Designing a nanobody against a bacterial four-helix bundle protein

The target was a bacterial four-helix bundle protein, with this sequence: MSERINSYRDLKVYKKSFDFQQEIYIITKEFPLEERYSLTDQIRRSSRSIGSNIAEAWQKRLYIAHFISKLTDSDGELAETQHWIDTAYACKYISDEKKSKLFIDSEEIGRMLGGMINKPEKFCKENN

The starting binder was a nanobody of 112 residues: EVQLVESGGGLVQAGGSLRLSCVASGIIVSKVSMAWYRQPPGNERDWVATIKNRITAYADSVKGRFTVSRDNAKNTLYLQMNSLEPEDTATYYCWDNDNEIWGQGTLVTVSS

The two are predicted to dock like this:
Amino acid sequence: MSERINSYRDLKVYKKSFDFQQEIYIITKEFPLEERYSLTDQIRRSSRSIGSNIAEAWQKRLYIAHFISKLTDSDGELAETQHWIDTAYACKYISDEKKSKLFIDSEEIGRMLGGMINKPEKFCKENN
Amino acid sequence: EVQLVESGGGLVQAGGSLRLSCVASGIIVSKVSMAWYRQPPGNERDWVATIKNRITAYADSVKGRFTVSRDNAKNTLYLQMNSLEPEDTATYYCWDNDNEIWGQGTLVTVSS
């Protein structure tokens, strides 16, 4: 089979985003219970939204403007997740090493999103 | 009700420039995803440029020549078109991506 993209699940950026949000899930299990309905809730929500917005973008790709709009939302959730990672680090919930790895992964996702936004015609069929 | 009114089209020599305007009512241009499309004679509408928040994106055929922008005070979307070529001849449409509303279009003709 050629490297066709038949589902949002086949997108490299989606796969990377899913692994990233699962890493966040695992790490946040170790956060203090007092954060359960604050930092833990917020970082899980934002990190999971990265992939959900990518999935929605794929489903809306008939219209390039819709595709770009949802990828922009995903990029926003990525930035919010980076903010929560900085917060978790400042609270001493994660190590220097873990923070650095999470940022490397998040920046790779950001570059992938940027690439898709810059070259949307590769992913879309336009019929407006 | 959302209304989009384009203007600024006309006849221009190859290599020239035009600035298209799209005045919006019923929405706040800075709060929605907006786009420009164009329809060459006898062809389908093609995507040209999109702007949402501070992010802009362009079709490969217009990159480096066209710039999309907004004026929030005038609630107006712009398309600055430089280094125009005969292949840019088309009716240009403003598109409100969130409400899926088209403007009426403005014709741009580029002579060789």
């Amino acid at each position: 089979m050629s490297e066709r993209i038949n589902s949002y699940r086949d997108l490299k950026v989606y796969k990377k985003s899913f692994d990233f949000q699962q890493e966040i899930y695992i790490i946040t299990k170790e956060f203090p219970l007092e954060e359960r309905y604050s930092l833990t809730d917020q970082i899980r929500r934002s990190s999971r939204s990265i992939g959900s917005n990518i999935a929605e973008a794929w489903q809306k790709r008939l219209y390039i403007a819709h595709f770009i709009s949802k990828l922009t939302d995903s990029d926003g959730e990525l930035a919010e997740t980076q903010h929560w990672i900085d917060t978790a680090y400042a609270c001493k919930y994660i190590s220097d090493e873990k923070k650095s790895k999470l940022f490397i992964d998040s920046e790779e996702i950001g570059r992938m999103l940027g690439g898709m936004i810059n070259k949307p015609e590769k992913f879309c069929k336009e019929n407006n | 009700e959302v209304q989009l009114v384009e203007s600024g089209g006309g006849l221009v020599q190859a290599g020239g420039s035009l600035r298209l305007s799209c005045v919006a009512s019923g929405i706040i241009v800075s709060k929605v995803s907006m786009a420009w499309y164009r329809q060459p004679p006898g062809n389908e509408r093609d995507w040209v440029a999109t702007i949402k928040n501070r992010i802009t994106a362009y079709a490969d055929s217009v990159k480096g020549r066209f710039t999309v922008s907004r004026d929030n005070a005038k609630n107006t979307l712009y398309l600055q078109m430089n280094s125009l070529e005969p292949e840019d001849t088309a009716t240009y449409y403003c598109w409100d991506n969130d409400n899926e509303i088209w403007g009426q279009g403005t014709l741009v003709t580029v002579s060789s």

The site was mostly helical and drew on two stretches of the target, Y63 to D75 and I117 to E121. Residues are numbered sequentially along each chain, without an antibody numbering scheme. All structures and binding changes here were computed rather than measured, and reflect how a structure prediction model judged each variant's interface.

In the starting model, the nanobody's framework residue W47 lay against target I64, I68, P120 and E121. K52 in CDR2 hydrogen-bonded to target S69 and formed a salt bridge with target D73, while CDR3 met target A65 and H66. Each variant was built on the best design so far, the incumbent, and compared with it.

The first swap, N97L in CDR3, was predicted to strengthen binding, and the variant became the incumbent. The asparagine had hydrogen-bonded to target A65 and H66. Leucine gave up those bonds but stayed against both residues. Elsewhere, binder Y37, A57 and W95 gained packing with target Y63, I68 and A65 respectively, while binder E100 lost its packing with target H66. A buried amide must shed water before it can bond, so a nonpolar side chain may have been the better bargain here.

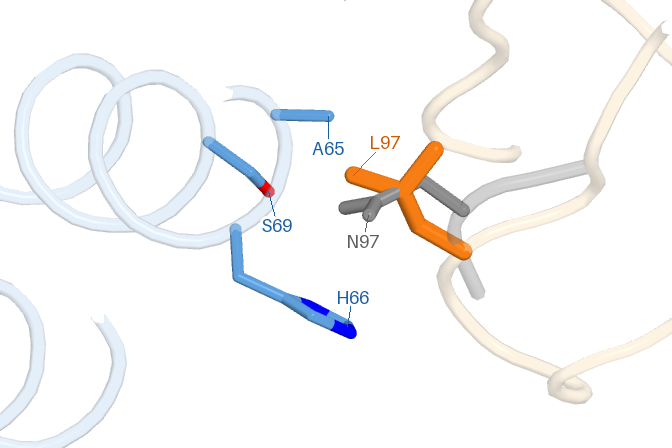
N97L beside target A65, H66 and S69, with the old side chain in gray, the new one in orange and target residues in blue. Throughout, dashed lines are the polar contacts of just the one model drawn; the text goes by what most predictions agree on, which may be fewer bonds.

I55Y in CDR2 was also predicted to strengthen binding and was carried forward. Isoleucine had rested only on target T72. Tyrosine kept that contact, extended to target D75 and I117, and hydrogen-bonded to D75. Binder Y37 gained a hydrogen bond to the backbone of target I64, binder K52 traded packing for a hydrogen bond at target T72, and binder A57 lost its contact with target I68. The likely advantage was a ring that spanned both stretches of the site while offering a hydroxyl to a carboxylate.

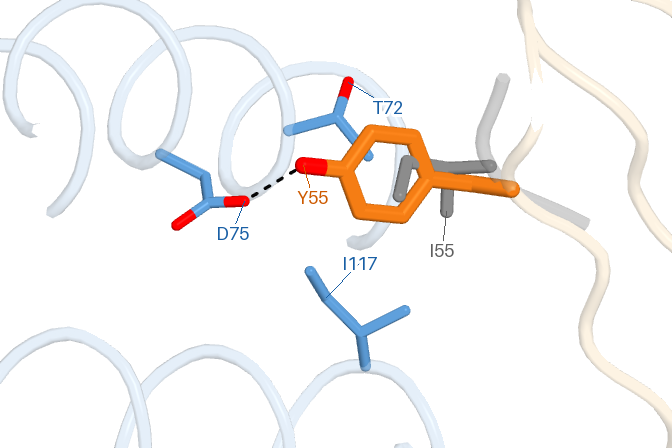
I55Y with target T72, D75 and I117.

The next variant combined K52Y in CDR2 with W95H in CDR3. It was predicted to weaken binding greatly and was dropped. In the incumbent, the lysine bonded to target S69, T72 and D73, and the tryptophan covered target Y63, A65 and H66. The variant could not be placed reliably on the target, so its contacts were unknown. Losing either the positive charge or the broad ring could have been costly, and the pair did not separate the two.

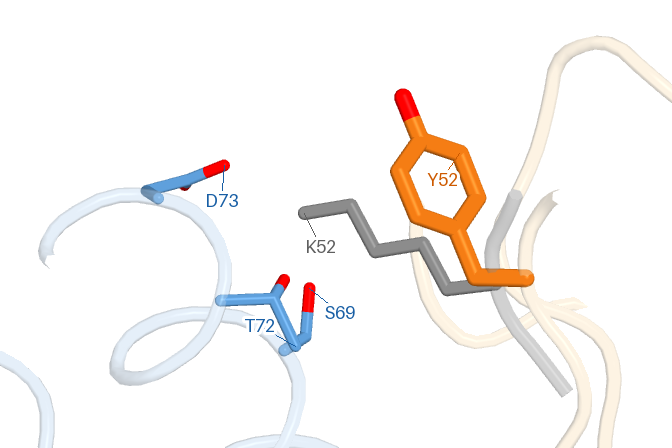
K52Y with target S69, T72 and D73, the variant laid onto the earlier design's pose.

T56I in CDR2 left predicted binding about the same, and the incumbent stayed. Threonine had only grazed target N118, and isoleucine made no lasting contact, although binder T50 picked up packing with target A65. Added hydrophobic surface presumably earned little because it had nothing to cover.

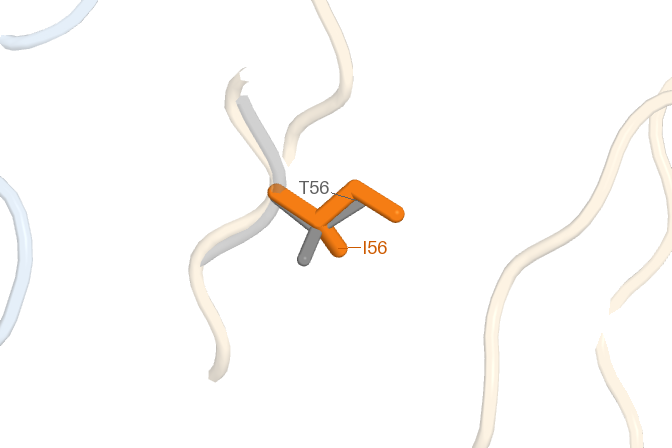
T56I, with no target residue near enough to be drawn.

Y55F and A59N, made together in CDR2, were predicted to weaken binding sharply, and neither was kept. Phenylalanine lay against target I68, T72 and I117, but the tyrosine's packing and hydrogen bond with target D75 were gone. Alanine had brushed target E121, whereas asparagine found no steady partner. Target E121 also lost its packing with binder W47 and its hydrogen bond to the backbone of binder D60. Gains elsewhere, including a salt bridge from D60 to target K119, did not compensate. With two regions disturbed, neither swap could take the blame alone.

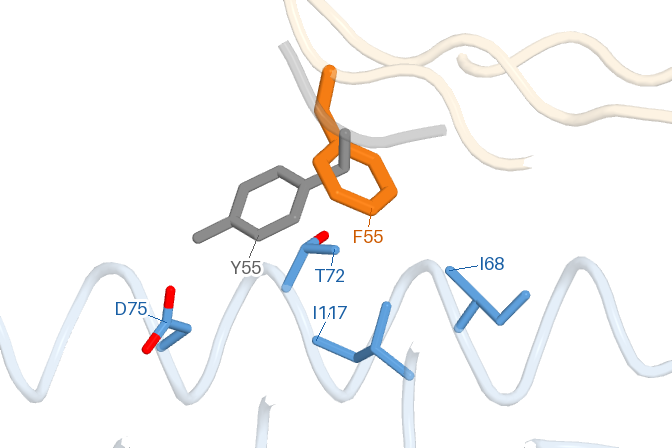
Y55F with target I68, T72, D75 and I117.

W95F alone was predicted to weaken binding greatly, so tryptophan stayed in CDR3. Its fused rings had stretched across target Y63, A65 and H66, and with phenylalanine the model settled on no trustworthy arrangement. This suggested that being aromatic was not enough, and that the size or shape of the indole mattered.

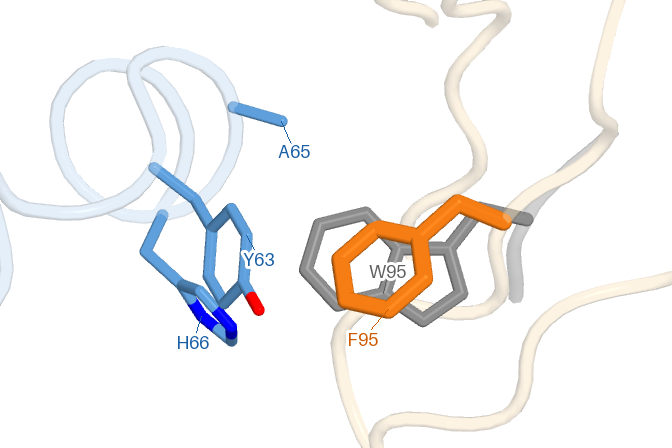
W95F with target Y63, A65 and H66.

For A59D in CDR2, the prediction was much weaker binding, and the swap was discarded. Aspartate lost the alanine's light touch on target E121. That glutamate again lost its contacts with binder W47 and the D60 backbone, and binder K52 lost its hydrogen bond to target T72. A larger, negatively charged side chain near the glutamate may have unsettled the neighboring contacts.

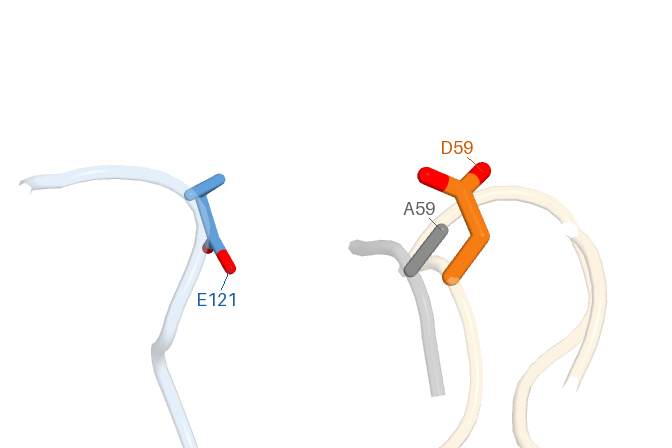
A59D with target E121.

W95S in CDR3 was predicted to weaken binding by a wide margin and was not adopted. Again there was no dependable model of the complex. Serine is small and polar, and probably could replace little of the surface that tryptophan had presented to target Y63, A65 and H66.

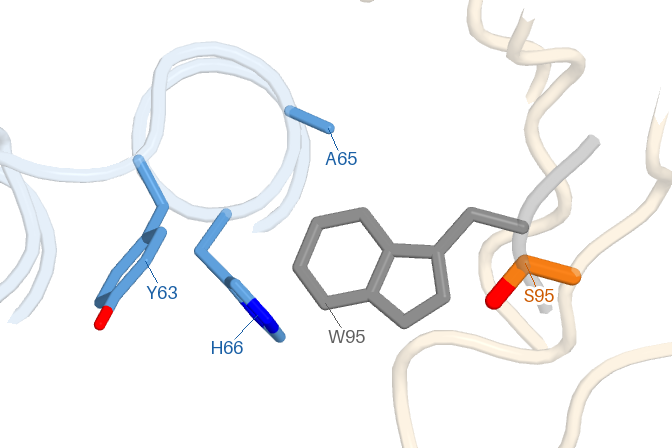
W95S with target Y63, A65 and H66.

With A59S, predicted binding was essentially unchanged, and alanine was retained. Serine skimmed target E121 just as alanine had, and the surrounding contacts held. This CDR2 position apparently accepted a small, neutral side chain even when it was polar.

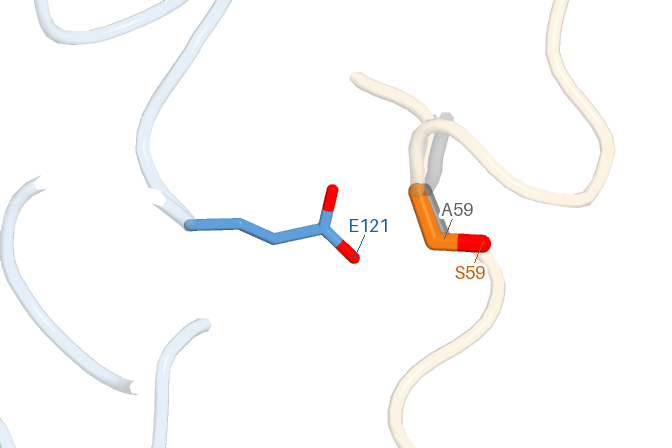
A59S with target E121.

S33V in CDR1 came paired with W95Y in CDR3. The variant was predicted to weaken binding severely and was set aside. Valine replaced the serine's hydrogen bond to target S69 with simple packing. Tyrosine kept only a faint contact with target H66 out of the patch that tryptophan had covered. Binder Y37 also lost its packing with target Y63 and its hydrogen bonds to the backbone of target I64 and A65. The earlier swaps at binder position 95 made W95Y the likelier cause, but the effect of S33V was not isolated.

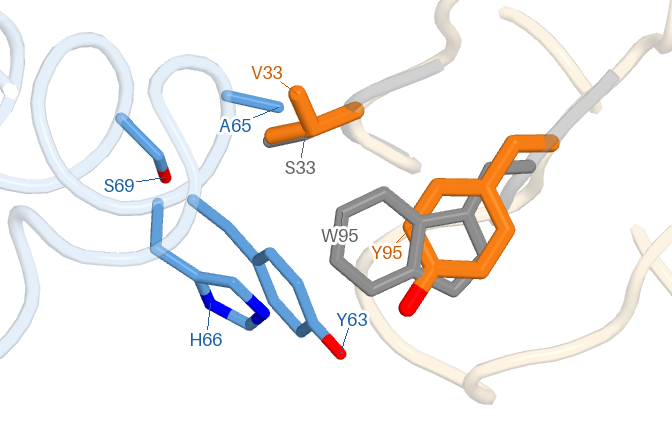
W95Y and S33V with target Y63, A65, H66 and S69.

S33P in CDR1 was predicted to strengthen binding, giving a new incumbent. Proline gave up the hydrogen bond to target S69 and met that residue only lightly. The gains appeared in CDR3, where the backbone of binder L97 hydrogen-bonded to target H66 and binder E100 again packed against that histidine. Proline restricts the backbone and may have helped position the adjacent loop, since its own contact did not explain the improvement.

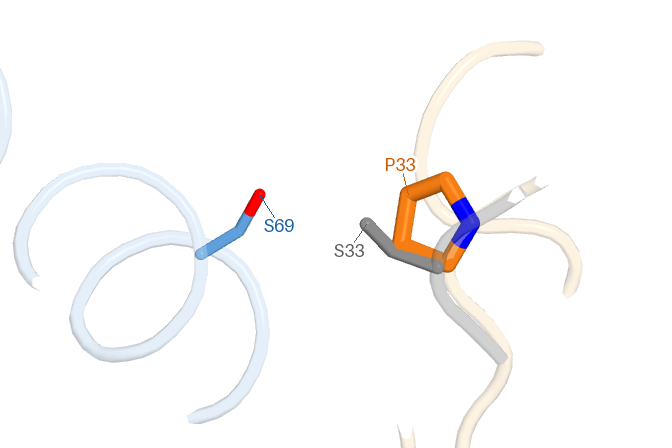
S33P with target S69.

E100Y in CDR3 made no appreciable difference to predicted binding and was not carried forward. Glutamate and tyrosine both leaned on target H66, and the larger ring found no additional partner.

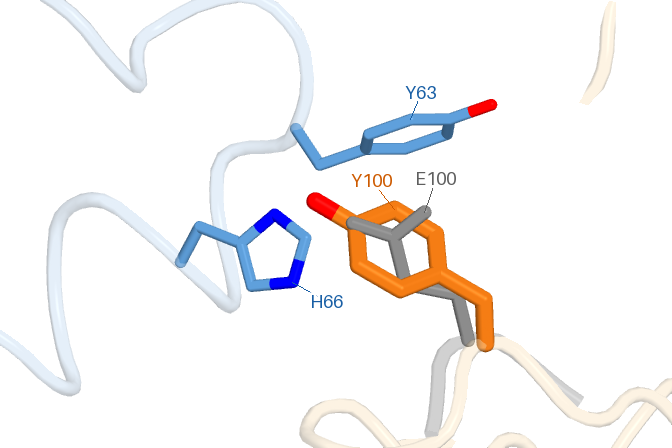
E100Y with target Y63 and H66.

A59N, now made alone, was predicted to weaken binding, and the incumbent stood. Asparagine and alanine both had only marginal contact with target E121, so the contacts offered no explanation. Because asparagine is neutral, charge could not be the whole story at this CDR2 position. A preference for small side chains fitted the serine, aspartate and asparagine results together.

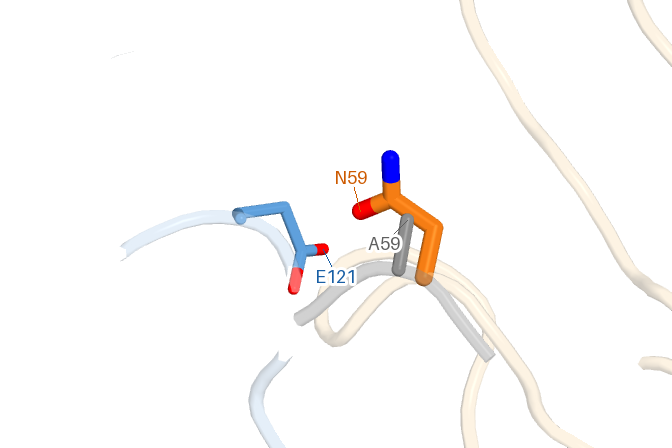
A59N with target E121.

T50S in CDR2 and L97V in CDR3 were together predicted to strengthen binding, and both entered the incumbent. Threonine had packed against target I68, whereas serine only grazed target A65 and I68. Valine preserved the leucine's packing with target A65 and H66 and its backbone hydrogen bond to H66, and binder E100 gained a hydrogen bond to the same histidine. Each swap removed a carbon, which may have let the surfaces settle together more comfortably, but neither could be credited separately.

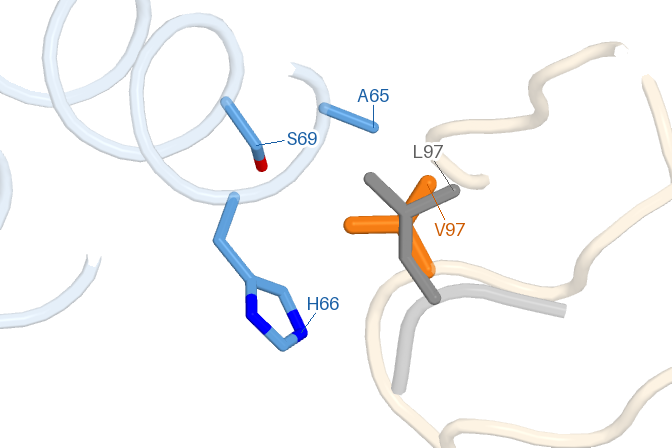
L97V with target A65, H66 and S69.

The CDR2 pair R54T and Y55E was predicted to weaken binding greatly and was rejected. Neither arginine nor threonine at binder position 54 had a stable contact with the target. Glutamate scarcely reached target T72 and lost the tyrosine's contacts with target D75 and I117, while binder K52 lost its hydrogen bond to T72. Removing the ring and bringing an acid toward target D75 was the plausible cause, although R54T may have contributed.

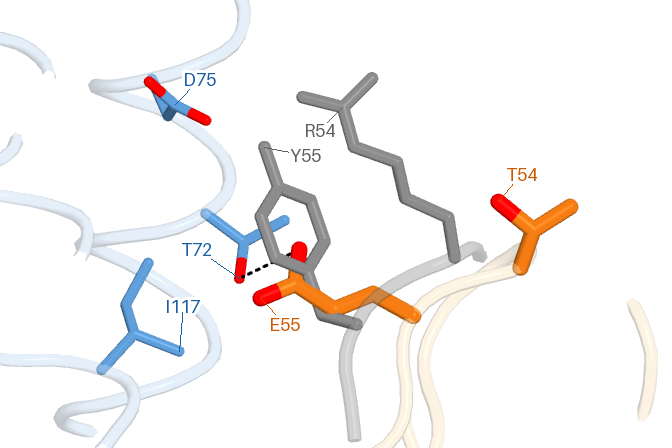
Y55E and R54T with target T72, D75 and I117.

A59D, repeated on the updated incumbent, was predicted to weaken binding and was again left out. In place of the alanine's slight contact, aspartate put its negative charge close to target E121, and the backbone of binder D60 lost its hydrogen bond to that residue. The penalty was less severe than before, but the same bond disappeared both times, consistent with repulsion adding to the cost of a larger side chain.

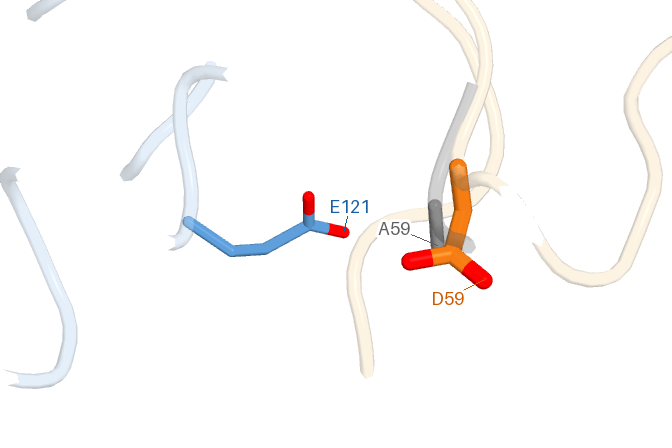
A59D on the updated incumbent, with target E121.

The best design overall was the incumbent formed by T50S and L97V. It differed from the start by S33P, T50S, I55Y and N97V, had a confidently modelled interface, and was predicted to bind far more strongly.

Its sequence was: EVQLVESGGGLVQAGGSLRLSCVASGIIVSKVPMAWYRQPPGNERDWVASIKNRYTAYADSVKGRFTVSRDNAKNTLYLQMNSLEPEDTATYYCWDVDNEIWGQGTLVTVSS

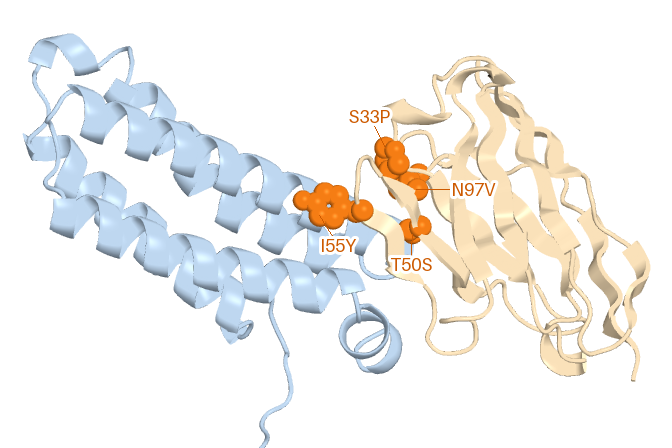
The whole final complex, with the target in pale blue, the binder in pale orange and side chains that differ from the start as orange spheres.

The predictions favored a binder with two large aromatic side chains: tryptophan at position 95 across target Y63, A65 and H66, and tyrosine at 55 spanning target T72 and I117 while hydrogen-bonding to target D75. Around them, framework Y37 met target Y63 and A65, and framework W47 covered target I64, I68, P120 and E121. Binder K52 supplied hydrogen bonds and a positive charge for target D73, though it was never swapped alone. The preferred supporting residues on the binder were proline at 33, a nonpolar side chain at 97, best as valine paired with serine at 50, and alanine or serine at 59.

The predictions disfavored every variant that replaced binder W95, both paired swaps that removed binder Y55, and asparagine or aspartate at binder position 59, near target E121. The swaps tried at binder positions 56 and 100 offered nothing. Hydrogen bonds were not always worth keeping, since predicted binding strengthened when the side chains at binder positions 33 and 97 gave theirs up.